# Reading a binding site on UbiX, one mutation at a time

A methionine sits in the middle of a greasy patch on the flavin prenyltransferase UbiX, where a helix meets neighbouring strands and loops. That patch is our target, and the binder is a 67-residue miniprotein with three helices.

Target sequence: MRLIIGISGASGTIYAVKLLEALKDMNVETHLIITKTAEEILNFENELSKEDLKKLANQFYEENDLKALITSGSYKTDGMIIIPCSMKTLAGIALGYSSNLILRAADVTLKEKRPLILVVRETPLNLIHLENMVKAAKAGAIIFPASPAFYHKPKTINDLVNYIVGKILSLFNLDYKFKVEWKGFEK

Starting binder: SPPMTRDERYAEALERLGGDPSLATIAMMLSDQYEAEAVAEGFDADEVQLEKFERAIREAQELVARS

The two are predicted to dock like this:
């Protein structure tokens, strides 16, 4: 299985980190793109760098590499996940304005009728955000809210993140067993 | 009469939006926002939930028709 993973400039970069870790453990081939804004947020929220995420992926592309293989429909992939998906990136998808590699790969994914998952996080939503989500959905994108459910009574931030990542993986028929908090094998 | 569960509301949204899971999701996000706004104004969530859900569905249908 080959997936494109795009990380755009919205809060919640921890979802992307956990998704990449899970995909690596499952031996899924990942092609990673991260925007400059997402790099800044990743550092602020998680104290991680672009270099740390490159270690979790099989291939890495700069956001301005508009000649990358993943811009070609003849390069086969099983889909794309944009996590988190900023409202700027959503707008580019909804309007077909492919100004960077994430947007070009998303356009190819839609054109080839491959799954495109947009993990959106924005509160409050305005009318423009909603219109763009509808346009993207009508084009075949899957709108996935980054809103964890609390009815499972999560005890840690990691439990919330694992729930969302698990739900995303199930869209690709991947059943990943997240470990409950590791207490360690007693030495 | 018992209020609808979230799963029941999602299923109704899905049916009323042509079976499209993403459009149903958008409607639920909008419904959640209207409910949260009402709670911030002092309304009981359970008392306003059906009204806010119906509003969200109608507006999602209008957005789809316009797009």
């Amino acid at each position: 299985m080959r997936l494109i993973i795009g990380i755009s400039g919205a809060s919640g970069t921890i979802y992307a980190v956990k998704l990449l870790e899970a995909l690596k453990d499952m031996n899924v081939e990942t092609h990673l793109i991260i925007t400059k804004t997402a790099e800044e947020i990743l550092n602020f929220e998680n104290e991680l760098s672009k270099e740390d995420l490159k270690k979790l992926a099989n291939q890495f592309y700069e956001e301005n590499d508009l000649k990358a293989l993943i811009t070609s429909g003849s390069y086969k992939t099983d889909g794309m996940i944009i996590i988190p998906c900023s409202m700027k990136t959503l707008a580019g998808i909804a309007l077909g304005y492919s100004s960077n590699l994430i947007l070009r790969a998303a356009d190819v994914t839609l054109k080839e009728k491959r799954p495109l998952i947009l993990v959106v996080r924005e509160t409050p939503l305005n009318l423009i955000h909603l219109e763009n989500m509808v346009k993207a959905a009508k084009a075949g994108a899957i709108i996935f809210p980054a809103s964890p459910a609390f009815y499972h009574k999560p005890k840690t931030i990691n439990d919330l993140v694992n729930y969302i990542v698990g739900k995303i993986l199930s869209l690709f028929n991947l059943d990943y067993k997240f470990k409950v908090e590791w207490k360690g094998f007693e030495k | 009469s018992p209020p609808m569960t979230r799963d029941e509301r999602y299923a109704e949204a899905l049916e009323r939006l042509g079976g499209d899971p993403s459009l149903a999701t958008i409607a639920m996000m909008l419904s959640d926002q209207y409910e949260a706004e009402a709670v911030a104004e002092g309304f009981d969530a359970d008392e306003v939930q059906l009204e806010k859900f119906e509003r969200a569905i109608r507006e999602a249908q209008e957005l789809v028709a316009r797009s």

Every structure and outcome here comes from computation, and none from measured binding.

In the starting model, the binder's second helix lies across that methionine, Met133, while its third runs beside the target's Leu130 and Glu131. Each round makes one mutation in the current lead, the best design so far, and compares the two.

## Round 1: L63H

Would L63H tighten or loosen the grip on the target?

Result: Loosen it, and by a lot, the prediction says.

The binder's Leu63, in helix 3, rests against the target's Leu130 and Glu131. With histidine there, the model finds no reliable way to dock the binder. A polar ring is probably a poor substitute for leucine on this partly greasy surface.

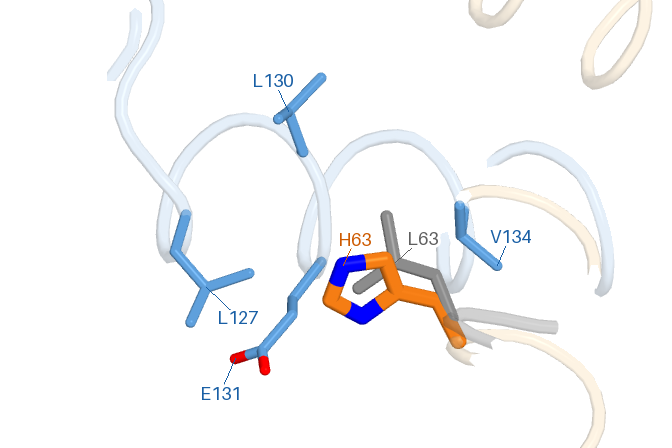
L63H laid onto the earlier pose, with the old side chain in gray, the new one in orange, and target residues Leu127, Leu130, Glu131 and Val134 in blue. Dashes in these pictures mark polar contacts in a single prediction; some don't hold up in repeat predictions, and the text doesn't count them.

## Round 2: R58A

Does R58A weaken the interaction between binder and target?

Result: Yes, it weakens the predicted interaction.

Arg58, in the binder's helix 3, has no consistent contact with the target, yet the alanine variant cannot be placed with confidence. The contacts do not explain this loss.

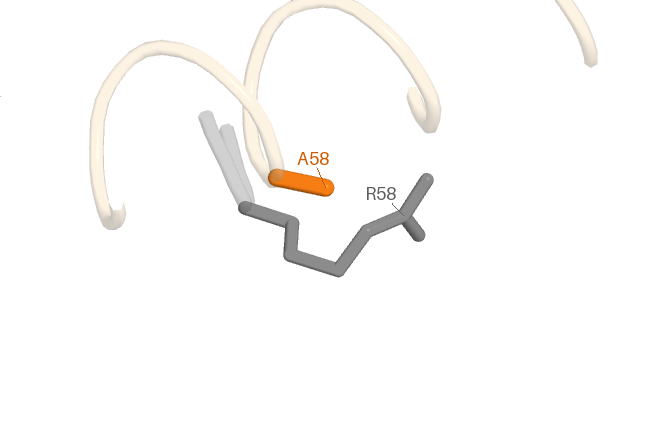
R58A, with no target residue near enough to draw.

## Round 3: S67E

Consider S67E. Does it raise, lower or preserve binding?

Result: It lowers predicted binding sharply.

Ser67 ends the binder, and its backbone hydrogen-bonds to the target's Lys138. Glutamate might seem a natural partner for lysine, but the variant has no dependable docked position. One possibility is that extra negative charge sits badly near the target's Glu131.

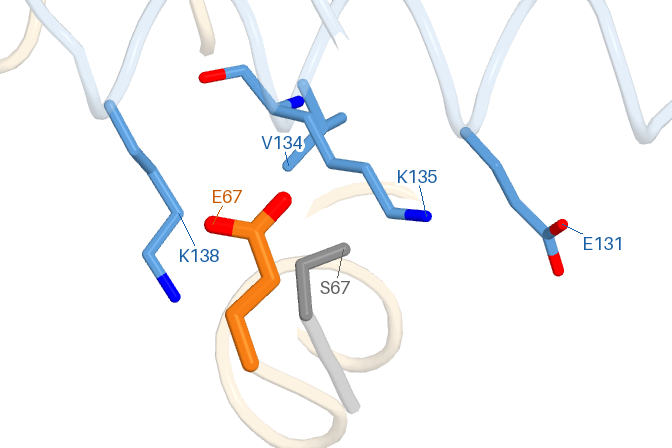
S67E laid onto the earlier pose, beside target residues Glu131, Val134, Lys135 and Lys138.

## Round 4: R66W

Would R66W tighten or loosen the binder's hold?

Result: Loosen it greatly, according to the model.

Arg66, at the end of the binder's helix 3, forms a salt bridge with the target's Glu131. Tryptophan is bulky and neutral, and with it the binder's placement becomes uncertain. Losing the charge pair is a likely cause.

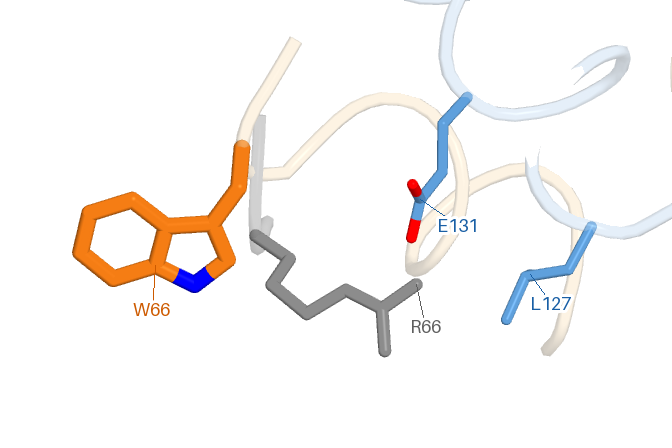
R66W overlaid on the earlier pose, near target residues Leu127 and Glu131.

## Round 5: L63K

Does L63K weaken the interaction?

Result: Yes, the computed interaction is far weaker.

Lysine could in principle pair with the target's Glu131, but no convincing complex emerges. Like histidine, it puts a polar group where the binder's Leu63 lies against the target's Leu130, which suggests that hydrophobic packing is what matters here.

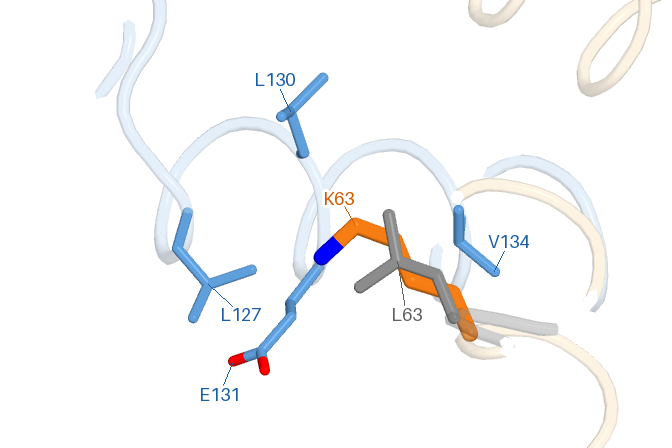
L63K overlaid on the earlier pose, among target residues Leu127, Leu130, Glu131 and Val134.

## Round 6: R66N

Take R66N. Does it raise, lower or preserve binding?

Result: It lowers expected binding steeply.

Asparagine is polar but short and uncharged, so it cannot reproduce the salt bridge from the binder's Arg66 to the target's Glu131. The docking is again unreliable. With small and large neutral replacements both losing, arginine's charge and reach look important in this design.

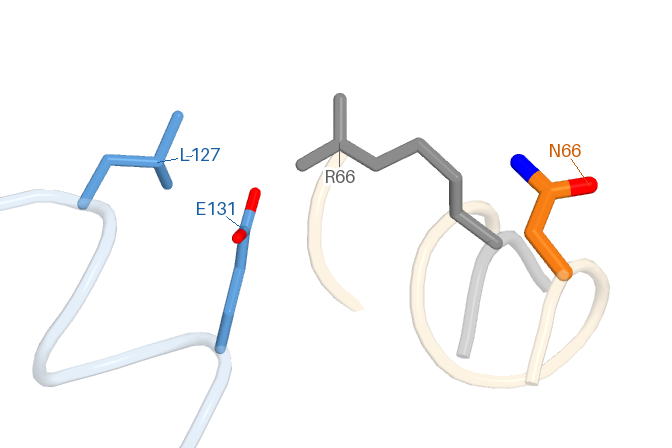
R66N beside target residues Leu127 and Glu131.

## Round 7: E59L

Would E59L tighten or loosen the grip?

Result: Tighten it, in the prediction. E59L is carried forward in the current lead.

Glu59, in the binder's helix 3, makes no lasting contact with the target. Leucine just grazes the target's Leu127 and Leu130, and the binder's Leu63 now also settles against Leu127. Trading a charge for a hydrocarbon plausibly extends a small leucine cluster across the interface.

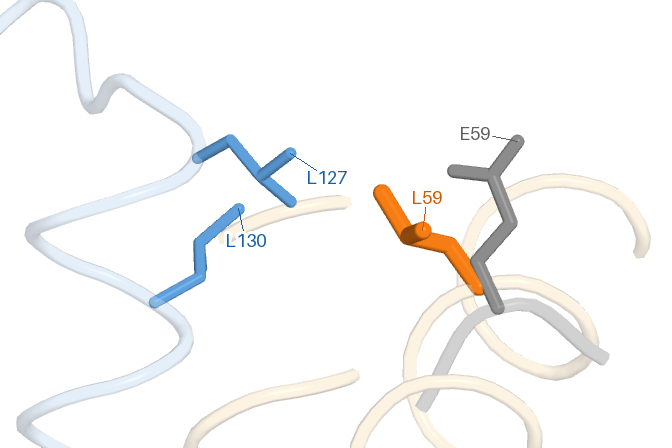
E59L beside target residues Leu127 and Leu130.

## Round 8: M29V

Does M29V weaken the interaction with the target?

Result: Yes, the modelled interaction weakens severely.

Met29 reaches from the binder's helix 2 into a hollow lined by the target's Val120, Leu125, Met133 and Pro145. With valine, the model cannot settle on a bound arrangement. This short, branched side chain probably cannot fill the hollow, and it is also less comfortable in a helix.

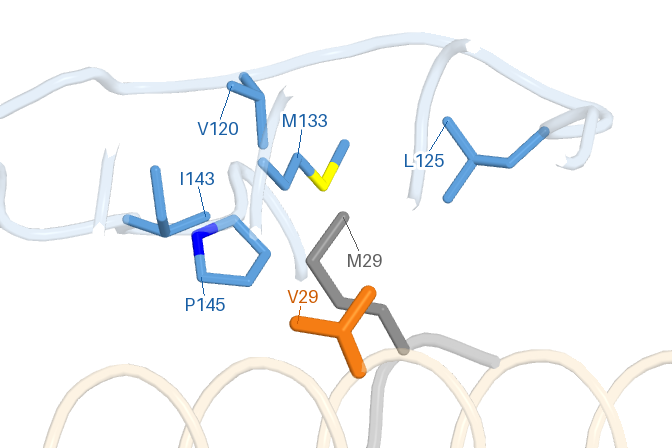
M29V among target residues Val120, Leu125, Met133, Ile143 and Pro145.

## Round 9: Q33M

Consider Q33M. Does binding rise, fall or hold?

Result: Predicted binding falls a long way.

Gln33, in the binder's helix 2, lies against the target's Pro124 and Leu125 and hydrogen-bonds to the Leu125 backbone. Methionine is similar in size but lacks the amide, and the variant has no trustworthy pose. The hydrogen bond probably helps hold the helix in register.

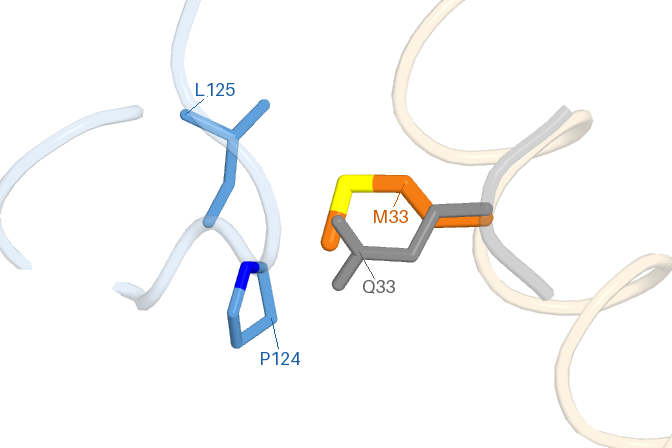
Q33M next to target residues Pro124 and Leu125.

## Round 10: A27T

Would A27T tighten or loosen the hold on UbiX?

Result: Neither, likely, as predicted binding is about the same.

Position 27 is in the binder's helix 2, but neither alanine nor threonine keeps up any contact with the target. The current lead retains alanine.

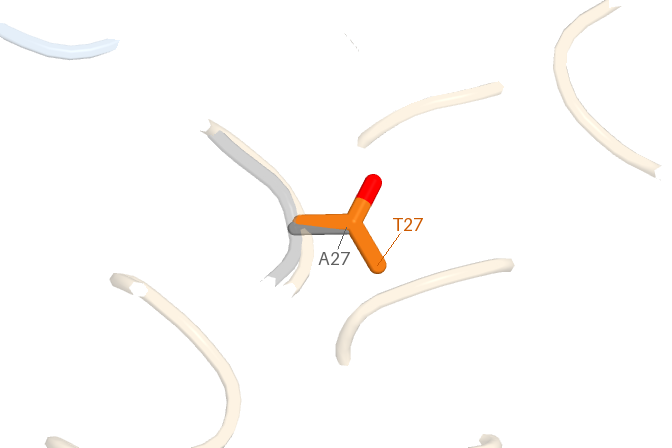
A27T, with no target residue close enough to show.

## Round 11: R66W

With E59L now present, does R66W weaken the interaction?

Result: Yes, the predicted interaction is much weaker.

The binder's Arg66 still pairs with the target's Glu131 in the current lead, and tryptophan again leaves the docking in doubt. The added leucine apparently cannot make up for that salt bridge.

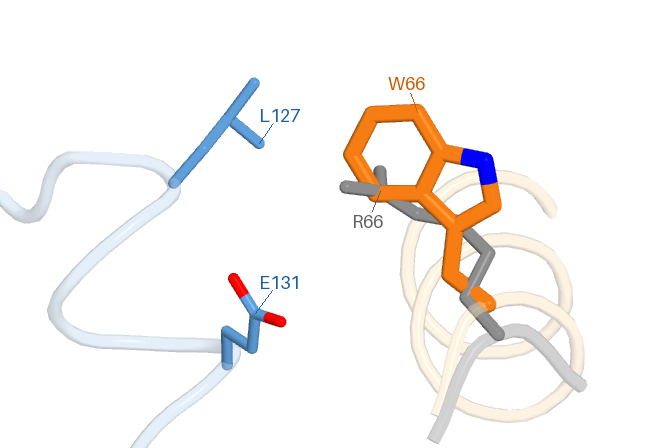
R66W near target residues Leu127 and Glu131.

## Round 12: S31R

Take S31R. Does it raise, lower or preserve binding?

Result: It lowers computed binding drastically.

Ser31, in the binder's helix 2, has no regular partner on the target, yet arginine leaves the complex poorly defined. Interface contacts offer no explanation, though a long, charged side chain might disturb the binder's own fold.

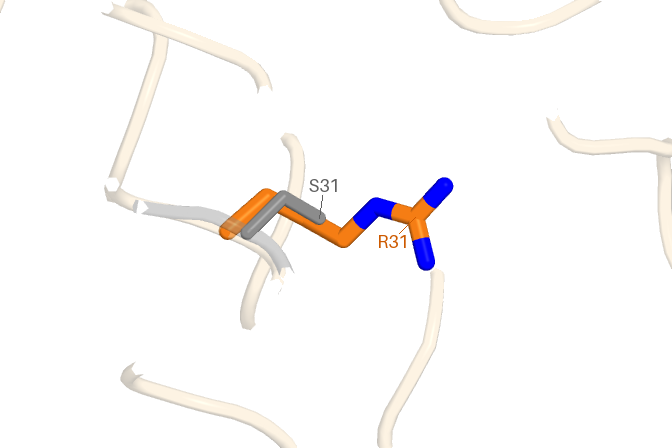
S31R, with no target residue within drawing range.

## Round 13: M29W

Would M29W tighten or loosen the grip?

Result: Loosen it by a wide margin, the model predicts.

The binder's Met29 nestles among the target's Val120, Leu125, Met133 and Pro145, whereas tryptophan yields no credible fit. If valine is too short, this rigid double ring is probably too big. The hollow seems to suit a slender, flexible chain.

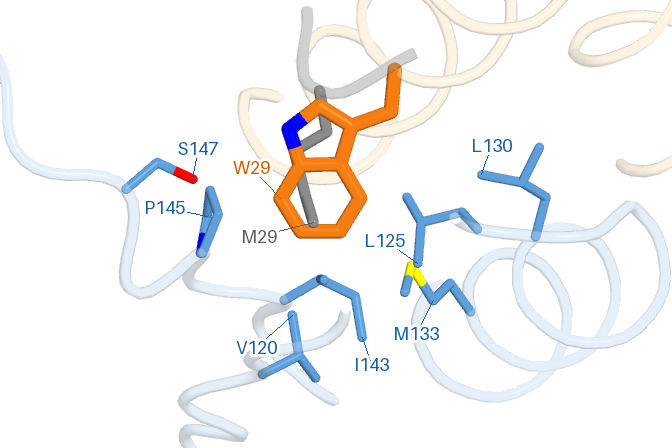
M29W among target residues including Val120, Leu125, Met133 and Pro145.

## Round 14: L63H

Does L63H weaken the interaction when it joins E59L?

Result: Yes, it greatly weakens the modelled interaction.

In the current lead, the binder's Leu63 touches the target's Leu127, Leu130, Glu131 and Val134. Histidine once more leaves the binder without a clear position, consistent with this mostly hydrophobic spot preferring a nonpolar occupant.

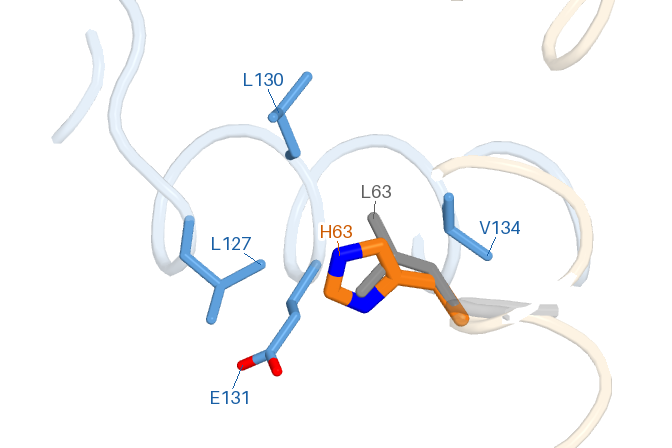
L63H laid onto the earlier pose, among target residues Leu127, Leu130, Glu131 and Val134.

## Round 15: Y10F

Consider Y10F. Does it raise, lower or preserve binding?

Result: It raises predicted binding. The current lead now carries Y10F/E59L.

The mutation removes a hydroxyl from an aromatic ring in the binder's helix 1. Neither residue steadily touches the target, so contacts cannot account for the gain. Phenylalanine may simply sit better within the binder.

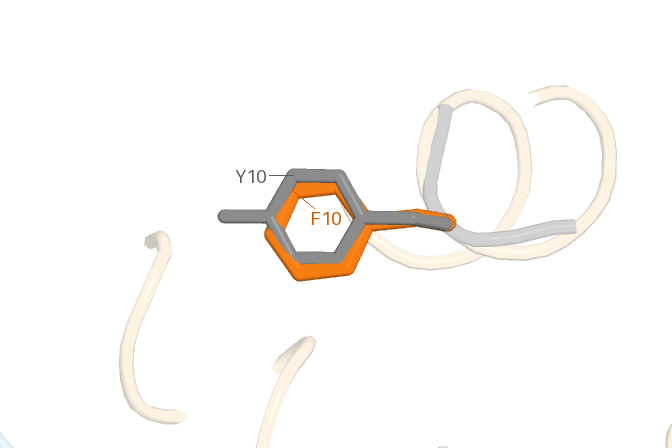
Y10F, with no target residue near enough to appear.

## Round 16: R6T

Would R6T tighten or loosen the binder's hold?

Result: The hold is expected to be far looser.

In the current lead, Arg6 in the binder's helix 1 leans on the target's Tyr151. Threonine gives no well-defined complex. Arginine's long chain and flat, positive tip suit aromatic rings, and threonine probably falls short for lack of those features.

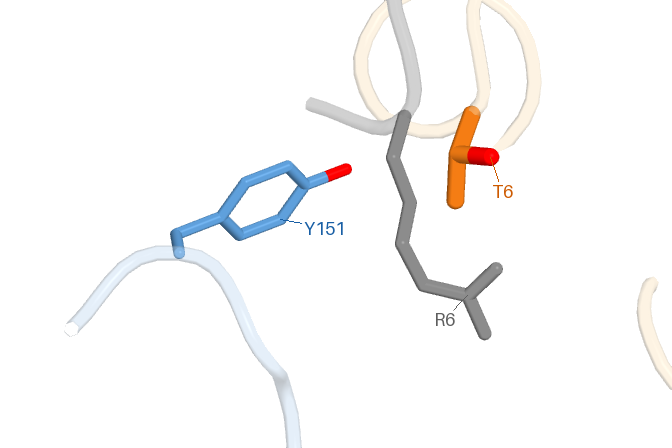
R6T beside the target's Tyr151.

## Round 17: R6E

Does R6E weaken the interaction?

Result: Yes, the computed interaction weakens sharply.

Glutamate is longer than threonine but reverses the charge of the binder's Arg6. The contact with the target's Tyr151 gives way to an uncertain placement. Both replacements suggest that being polar is not enough, and that arginine's reach or positive charge matters.

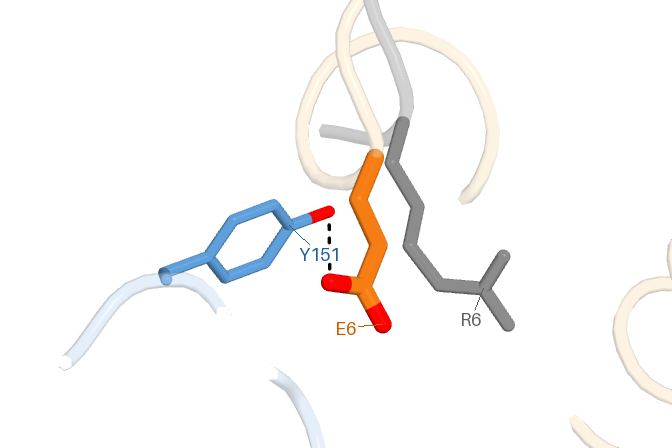
R6E beside the target's Tyr151.

## Round 18: A60I

Consider A60I. Does binding rise, fall or hold?

Result: Predicted binding rises greatly, and A60I joins the current lead.

Ala60, in the binder's helix 3, has no persistent target contact, while isoleucine lightly brushes the target's Leu130 and Val134. So faint a touch hardly explains so large a gain. The bigger side chain may also fill space between the binder's helices and steady the binding face.

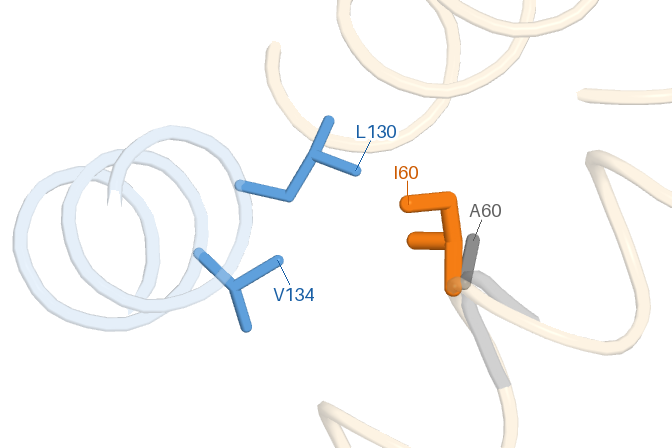
A60I next to target residues Leu130 and Val134.

## What UbiX wants from a binder

The top-ranked design is Y10F/E59L/A60I. Its interface is modelled with confidence, and its predicted binding is far better than that of the starting binder.

Final binder: SPPMTRDERFAEALERLGGDPSLATIAMMLSDQYEAEAVAEGFDADEVQLEKFERAIRLIQELVARS

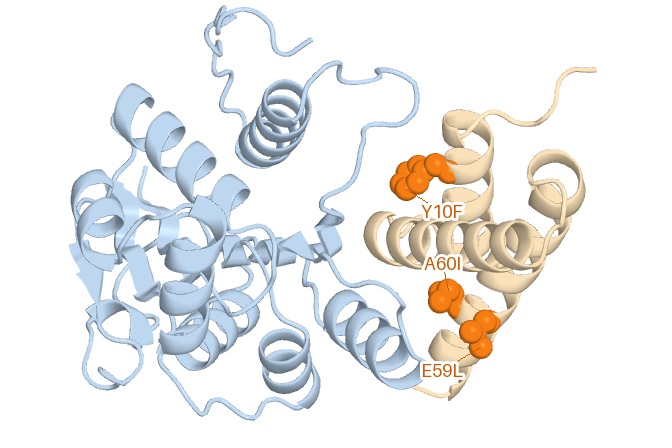
The final complex, with the target in pale blue, the binder in pale orange and the side chains that differ from the start as orange spheres.

The predictions favor a hydrophobic stripe on the binder's helix 2, pinned at both ends by hydrogen bonds to the target's backbone. The binder's Ser22 bonds to the target's Ala141 and Ile143, and its Gln33 to the target's Leu125. Between them, the binder's Met29 fills the hollow beside the target's Met133, supported by binder residues Leu23, Thr25, Ile26 and Leu30. Only positions 29 and 33 of this set are tested here, so the roles of the others rest on modelled contacts.

On helix 3, the predictions favor aliphatic side chains at binder positions 59, 60 and 63, facing the target's Leu127, Leu130 and Val134. The binder's Val64 and Ser67 add hydrogen bonds to the target's Lys138. Arginine is preferred at binder position 66, although its salt bridge is not among the final model's contacts. It is also preferred at position 6, where it finally rests on the target's Phe150 rather than Tyr151.

The changes to avoid, by these predictions, are polar residues at binder position 63, much shorter or bulkier ones at 29, loss of the amide at 33, and glutamate at 67. Positions without steady target contacts count too: phenylalanine ranks above tyrosine at 10, and Ser31 and Arg58 outrank the replacements tried.